# Exploring a minibinder's interface with a Type 1 pili tip component

The target is a Type 1 pili tip component from Gammaproteobacteria, possibly a single domain of it.

Target sequence: MTSNLIKNMLADWEQKSTNAKEQVSTSIVLNKADLIKVDALAESYQLPAADLLANLINTALREVEVQIPYVAGTRVIRTEEGDPIYEDIGRTPGYLAAKARLKSGS

Starting binder sequence: SSEEEARAAAERKRFKQVFYFLGGFMKEIVEENGLSEEETEEVIRTYLAANGITLPEVVEEATKEMMDFVSQ

Backbone model:
């Protein structure tokens, strides 16, 4: 019997413990049709609707972060092996700065 | 061909810029979400495509370099 099953289970427990400690409650206004979909999925899968919604939001935020592109500006900030590296003028620098500020202010 | 070589060179330069600015961000995403090695590769490939890196030989090189980086 492989020890990977227990190792994977322990890693999952660590993740769940960390997630539980950092949760907060908040209220949001949802489109009625969207909430019906969430509640129907929760009923179909026999899962708590709140857990399903939190999972959906986390998954969507991960996809958003992965999809934000680097956008090269005109200012060279560094040269690597003779190639210029241009400033990122896309959305990522502002997003990361805001996220860092919000983390430190909470 | 000469066109494919020029495209590969351009995509390698773009990857260098993407990796310089966003490599650490990608590592943070992988760690924050506890991604498996397989999930990490899928996310990295999606990330490269989102940044215009699509030529297969460049994608394979860039994926390997990013996988090595995020596993540190």
């Amino acid at each position: 019997m492989t020890s990977n099953l227990i190792k994977n289970m322990l890693a999952d427990w660590e993740q769940k413990s960390t997630n539980a400690k950092e949760q907060v409650s908040t209220s949001i206004v949802l489109n009625k049709a969207d909430l019906i979909k969430v509640d129907a999925l929760a009923e179909s899968y026999q899962l708590p609707a709140a857990d399903l919604l939190a999972n959906l939001i986390n998954t969507a935020l991960r996809e958003v972060e992965v999809q934000i592109p680097y956008v090269a500006g005109t200012r060279v900030i560094r040269t690597e092996e003779g190639d210029p590296i241009y400033e990122d003028i896309g959305r990522t620098p502002g997003y990361l700065a805001a996220k860092a500020r919000l983390k430190s202010g909470s | 061909s000469s066109e494919e070589e020029a495209r590969a060179a351009a995509e390698r330069k773009r990857f260098k810029q993407v990796f310089y600015f966003l490599g650490g961000f990608m590592k943070e995403i992988v760690e924050e979400n506890g991604l498996s090695e397989e999930e990490t590769e899928e996310v990295i490939r999606t990330y490269l495509a989102a940044n215009g890196i699509t030529l297969p030989e460049v994608v394979e090189e860039a994926t390997k370099e990013m996988m090595d980086f995020v596993s540190q």

Every structure and every change in binding described here comes from computation, not from experiment.

## The binder's first helix and the following loop

The first mutant combines V18->Y and F25->R in the binder's first helix, where V18 rests on target Y70 and F25 lies against target E65, T92, Y95 and L96. Its predicted affinity is far lower than that of the parent sequence, the best design so far. No reliable binding pose emerges. A charged arginine may suit the largely nonpolar patch poorly, or tyrosine may crowd a space that holds valine.

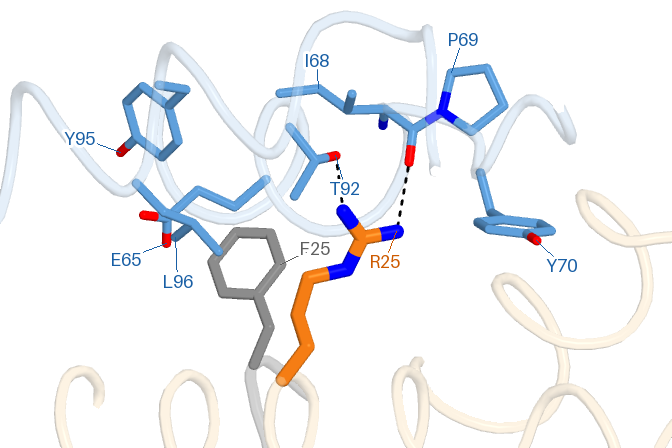
F25->R is shown with the old side chain in gray, the new one in orange and target residues, including E65, T92, Y95 and L96, in blue. The close-ups each come from a single predicted structure, whose polar contacts are dashed; the discussion ignores those that don't recur across predictions.

Next come K16->P and Q17->S. K16 forms salt bridges with target E81 and D83, while Q17 hydrogen-bonds to target Y70 and the P84 backbone; both touch target I85. The pair is predicted to weaken binding. P16 only touches D83, and S17 still bonds to Y70 but trades the P84 backbone for that of Y86. Proline, which lacks the amide hydrogen a helix relies on, is a plausible culprit.

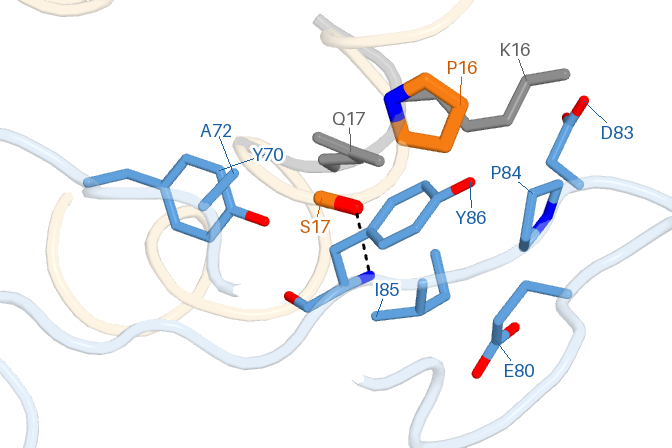
K16->P and Q17->S appear beside target Y70, D83, P84, I85 and Y86.

N33->Q and L35->Q change the end of the first helix and the loop beyond, where both original residues lean on target R62. This mutant underperforms badly in silico and has no dependable pose. Leucine may shelter the nonpolar stem of R62 better than glutamine does, though the two substitutions cannot be separated.

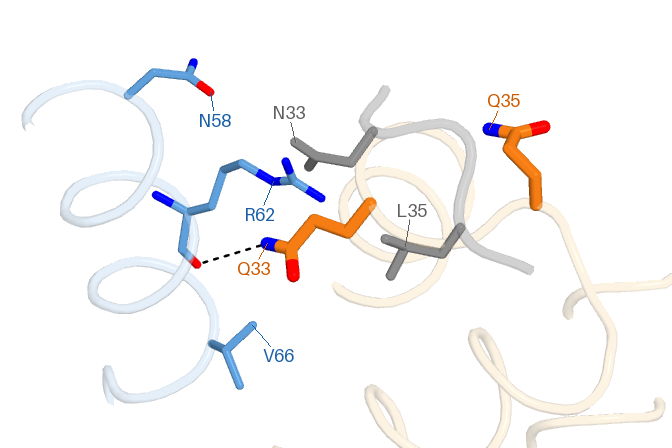
N33->Q and L35->Q are drawn with target N58, R62 and V66.

## Around target V66 and Y70

I29->N and T46->E alter one residue on each binder helix. Both originals touch target V66, and I29 also meets target E65. The mutant is inferior by the score, and its placement is uncertain. Surrounding a valine with an amide and a negative charge probably costs hydrophobic packing.

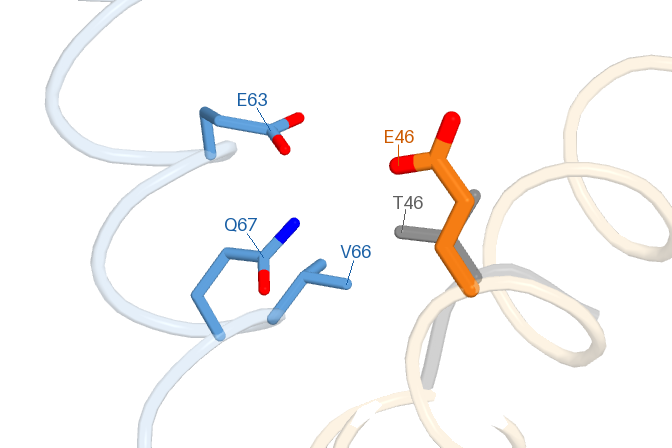
T46->E, laid onto the earlier design's pose, is shown near target E63, V66 and Q67.

Q17->M replaces the amide that bonds to target Y70 and P84, while F25->Y adds a hydroxyl to the ring beside target Y95 and L96. Together they are expected to hurt greatly, and no trustworthy complex is modelled. Methionine cannot reproduce glutamine's hydrogen bonds and may fit poorly, or the hydroxyl may be buried without a partner.

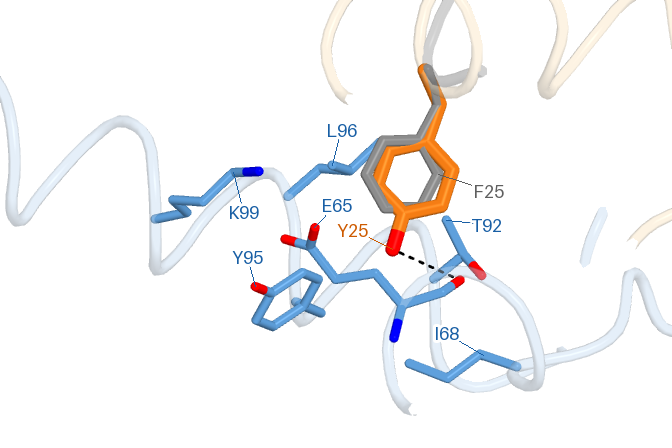
F25->Y is seen among target E65, T92, Y95, L96 and K99.

Another mutant pairs Q17->I, at the same site by target Y70, with E28->Y, which replaces a glutamate salt-bridged to target K99. Predicted affinity falls steeply, again without a credible pose. Either the branched isoleucine or the missing negative charge could be responsible.

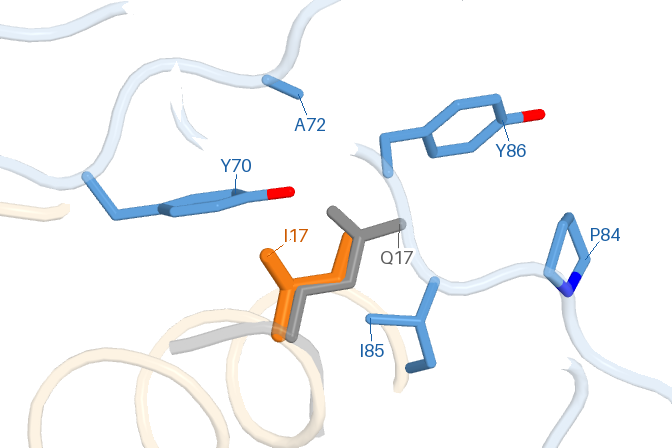
Q17->I, overlaid on the earlier design's pose, sits near target Y70, P84, I85 and Y86.

R14->K and Q17->H both affect hydrogen bonds to target Y70: R14 reaches its backbone and Q17 its side chain. This combination underperforms in silico. K14 makes no lasting contact, while H17 packs against Y70 and bonds to the target backbone at P84 and Y86. Both original bonds to Y70 disappear, but that alone need not explain the result.

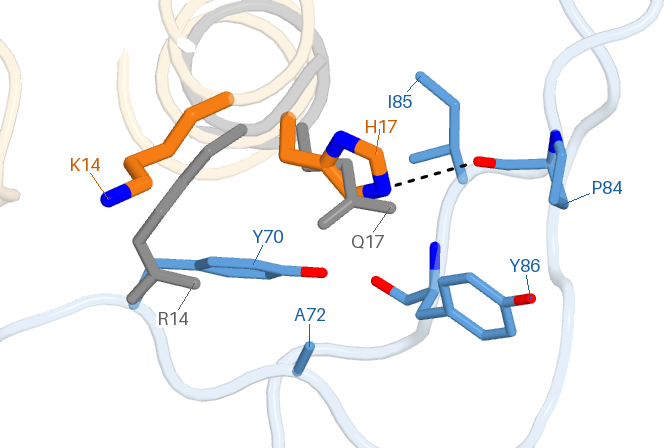
R14->K and Q17->H are displayed with target Y70, P84, I85 and Y86.

M26->A shortens a first-helix residue that has no persistent contact with the target. The substitution is expected to hurt. A26 makes no contact either, but binder I29, L35 and A50 lose their hold on target V66, R62 and Q67, respectively, while binder E42 meets target N4. Methionine probably supports the binder's own fold, positioning the residues that do touch.

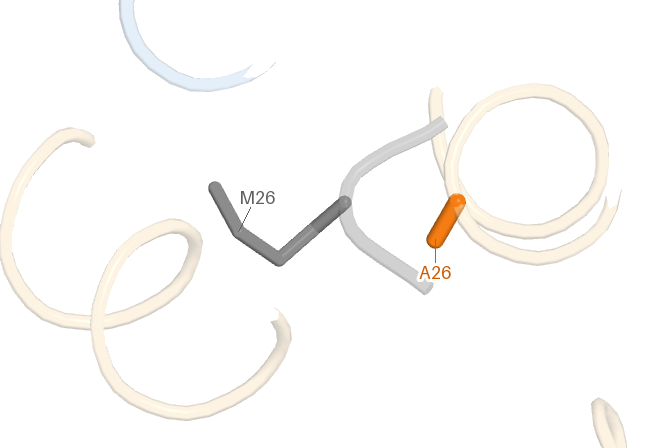
M26->A is shown with no target residue near enough to draw.

A50->V enlarges a second-helix residue that touches target Q67. The mutant outperforms the parent sequence in silico and takes its place. V50 keeps Q67 and also reaches target P69, so its extra methyl groups likely fill a small gap beside the nonpolar proline ring.

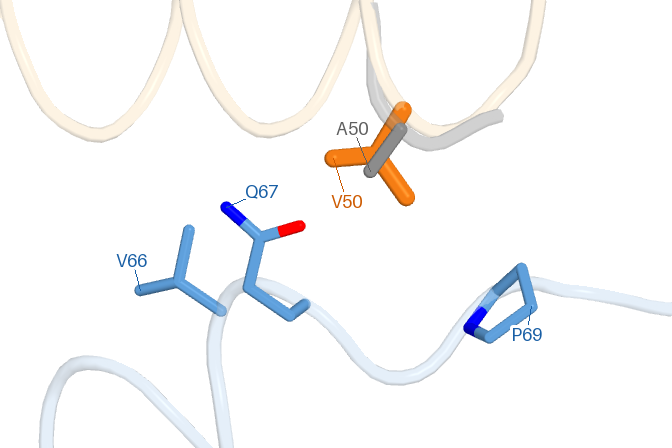
A50->V appears next to target V66, Q67 and P69.

On this background, Q17->L changes the residue against target Y70, I85 and the P84 backbone, and I29->S changes the one against target E65 and V66. The mutant is far inferior by the score, with no convincing pose. Serine may leave V66 poorly covered, and leucine may be an awkward shape beside the target strand.

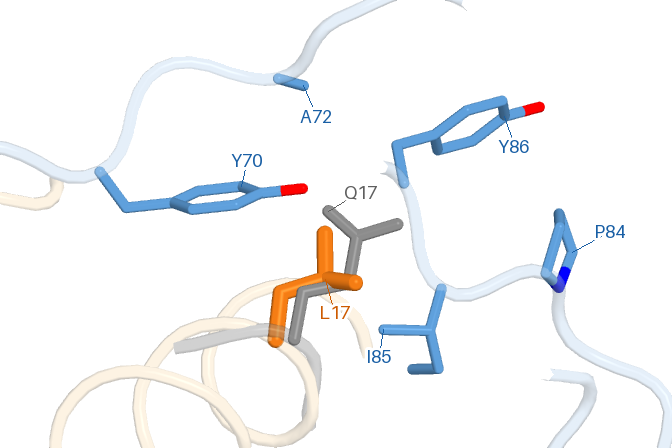
Q17->L is pictured with target Y70, P84, I85 and Y86.

## The target's lysines and strands

E28->Y is now made alone. In the current parent sequence, E28 forms salt bridges with both target K99 and K103. The substitution is predicted to weaken binding severely. Y28 packs and hydrogen-bonds with K99, but both bridges vanish, as does one from binder E32 to K103. A neutral ring apparently cannot stand in for a negative charge here, which could also account for the earlier result with Q17->I.

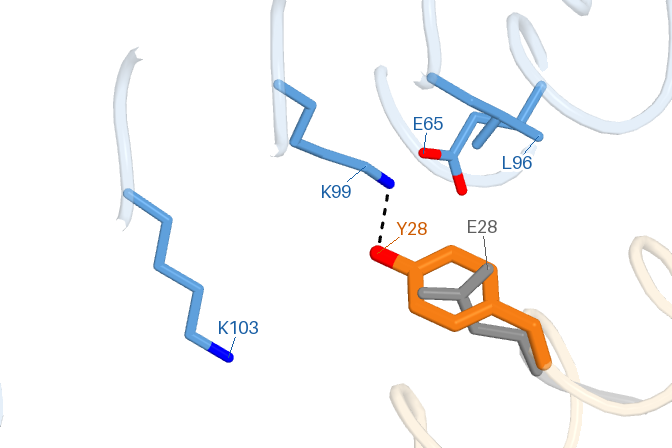
E28->Y is drawn beside target E65, L96, K99 and K103.

R14->H and F21->H introduce two histidines. R14 packs on target Y70 and bonds to its backbone, while F21 lies against target Y70, I77 and the stretch from I85 to D88. Predicted affinity is higher, and both substitutions are carried forward. H14 keeps only the packing, showing that the backbone bond is dispensable in this setting. H21 gives up I77 but hydrogen-bonds to the target Y86 backbone. A ring that can also satisfy a backbone group may suit this site, although neither histidine is tested alone.

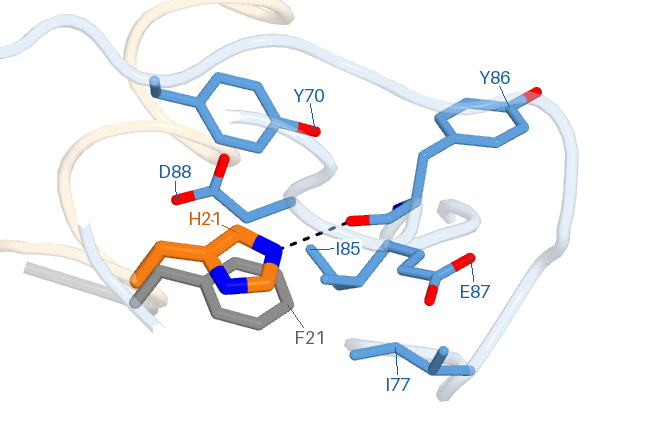
F21->H is shown among target Y70, I77, I85, Y86, E87 and D88.

Q17->S returns by itself, with Q17 now bonding to target Y70 and the backbone of P84 and Y86. The mutant is about level by the score and is not kept. S17 retains the Y86 bond and packs on Y70, while binder K13 and K16 regain contacts with target D83 and E81. Serine's acceptability here points toward proline as the trouble in the earlier pairing, though the background differs.

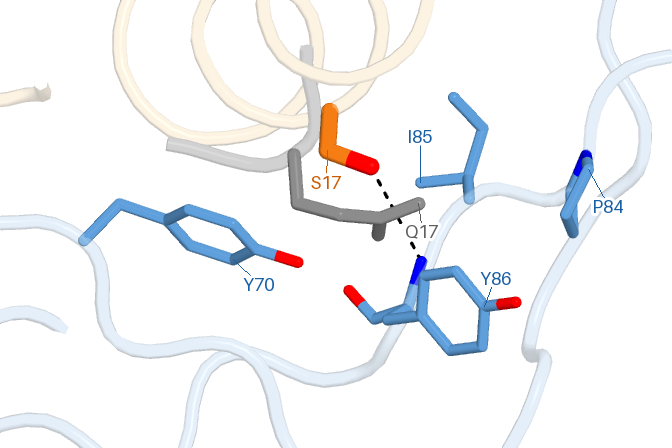
Q17->S appears with target Y70, P84, I85 and Y86.

Q17->N shortens that same amide by one carbon, and Y47->M replaces a second-helix ring resting on target V66. The pair is predicted to strengthen binding and becomes the parent sequence. N17 preserves all of glutamine's contacts, M47 only grazes V66, and binder K13 and K16 pick up contacts with target D83 and E81. The shorter amide may seat the helix more closely, but the gain could equally come from position 47.

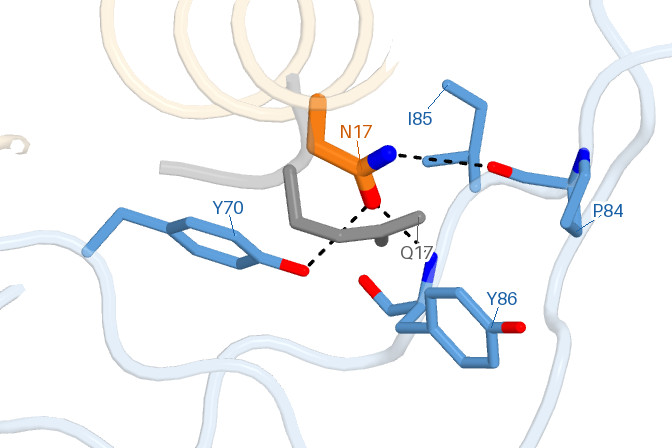
Q17->N is seen against target Y70, P84, I85 and Y86.

## Along both binder helices

L22->Q and F25->L alter neighboring turns of the first helix. L22 touches target Y70 and T92, and F25 covers target E65, T92, Y95 and L96. Predicted affinity is essentially unchanged, so the parent sequence stays. L25 reaches only E65 and L96, while Q22 hydrogen-bonds to T92 and the target I68 backbone. The new bonds may offset the reduced packing.

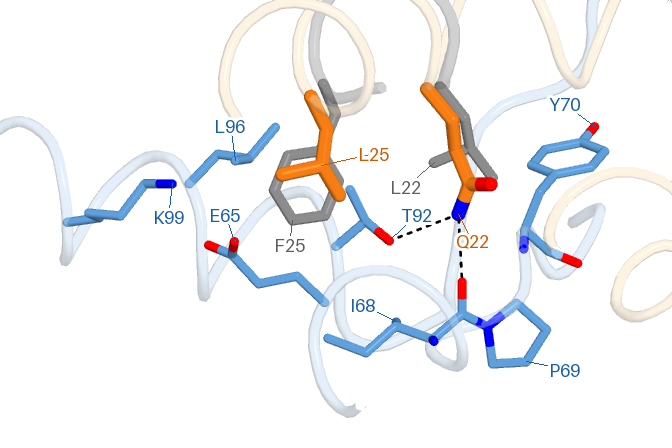
L22->Q and F25->L are displayed with target E65, I68, Y70, T92 and L96.

N17->A removes the amide bonded to target Y70, P84 and Y86, and Y20->P replaces a ring lying across target I77, R78 and I85. The mutant underperforms by a wide margin in silico. A17 hardly reaches I85, P20 touches only I85, and binder H14 loses target Y70. Proline probably distorts the helix as well as removing a broad aromatic surface.

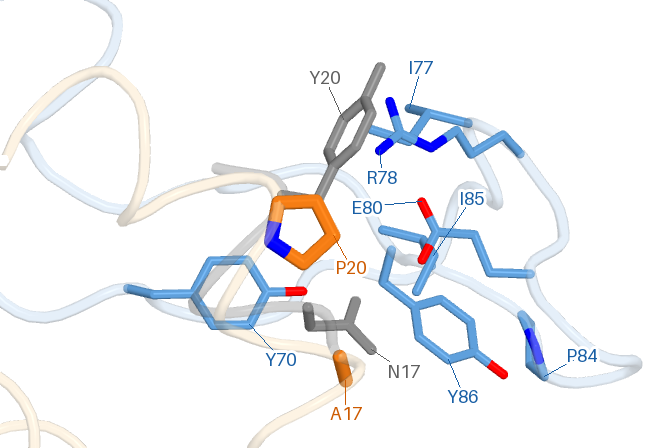
N17->A and Y20->P are drawn near target Y70, I77, R78 and I85.

K16->E reverses the charge of a residue salt-bridged to target E81 and D83. It is expected neither to help nor to hurt appreciably, and is not adopted. E16 still touches D83 despite their like charges, and binder E39 and E42 lose contacts with target N8 and N4. The contacts do not explain this tolerance; perhaps water screens the charges.

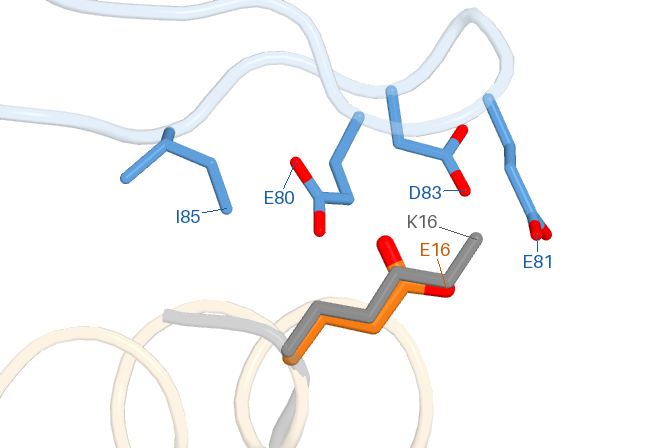
K16->E is shown beside target E80, E81, D83 and I85.

V50->R and N51->L change adjacent second-helix residues: V50 packs on target Q67 and P69, and N51 bonds to the target Y70 backbone. Predicted affinity is much lower. R50 bonds to the target backbone at V66 and Q67 but leaves P69, and L51 merely brushes Y70. The new bonds apparently cannot repay the loss of a snug fit and the asparagine's anchor.

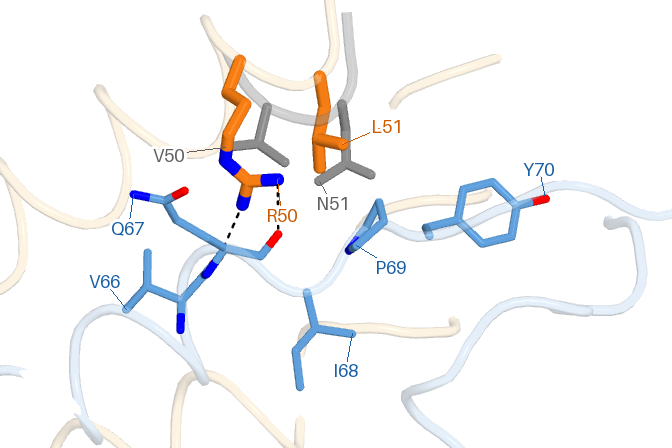
V50->R and N51->L appear with target V66, Q67, P69 and Y70.

N17->A is then made alone, again removing the amide that bonds to target Y70, P84 and Y86. The mutant performs about as well as the parent sequence in silico and is not retained. A17 loses those bonds but still packs on Y70 and target I85. The bonds therefore seem to add little net benefit, which implicates Y20->P in the earlier large drop.

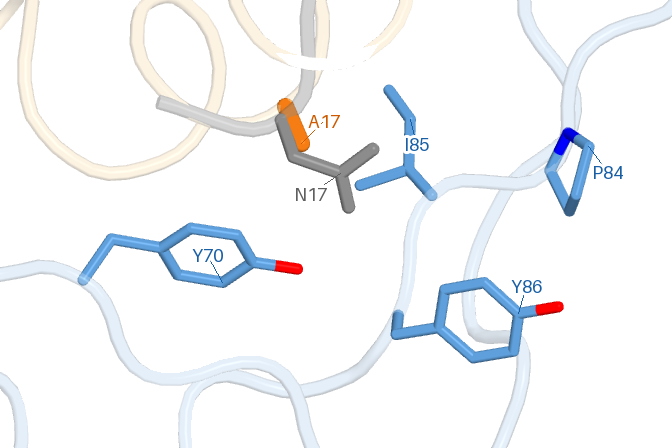
N17->A is pictured next to target Y70, P84, I85 and Y86.

## The whole interface

The best design carries R14->H, Q17->N, F21->H, Y47->M and A50->V. Its predicted affinity is far higher than the starting binder's, and its interface is modelled with confidence.

Final binder sequence: SSEEEARAAAERKHFKNVFYHLGGFMKEIVEENGLSEEETEEVIRTMLAVNGITLPEVVEEATKEMMDFVSQ

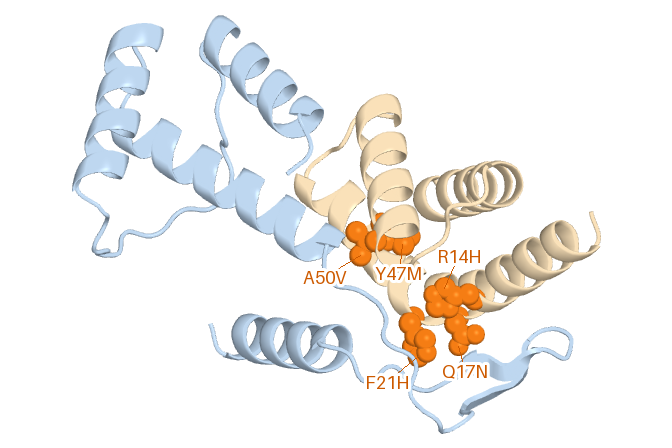
The final complex shows the target in pale blue, the binder in pale orange and the side chains that differ from the start as orange spheres.

The predictions favor a binder that surrounds target Y70 and extends along the neighboring strands and helices. Two single substitutions give the clearest guidance: binder position 28 wants a negative charge facing target K99 and K103, and position 50 prefers valine to alanine against target Q67 and P69. M26 is also worth keeping, probably as internal support.

Beside the target strands, the favored arrangement has histidines at binder positions 14 and 21, an aromatic residue at 20 and a compact one at 17, where asparagine, glutamine, serine and alanine are all accommodated. Position 16 tolerates either charge. Evidence from paired substitutions suggests keeping nonpolar side chains at 25, 29 and 35, against target L96, V66 and R62, and asparagine at 51 for the Y70 backbone.

The predictions argue against removing the charge at 28 and, less directly, against proline within the first helix, large aliphatic residues at 17, and more polar replacements at 29 and 46 around target V66.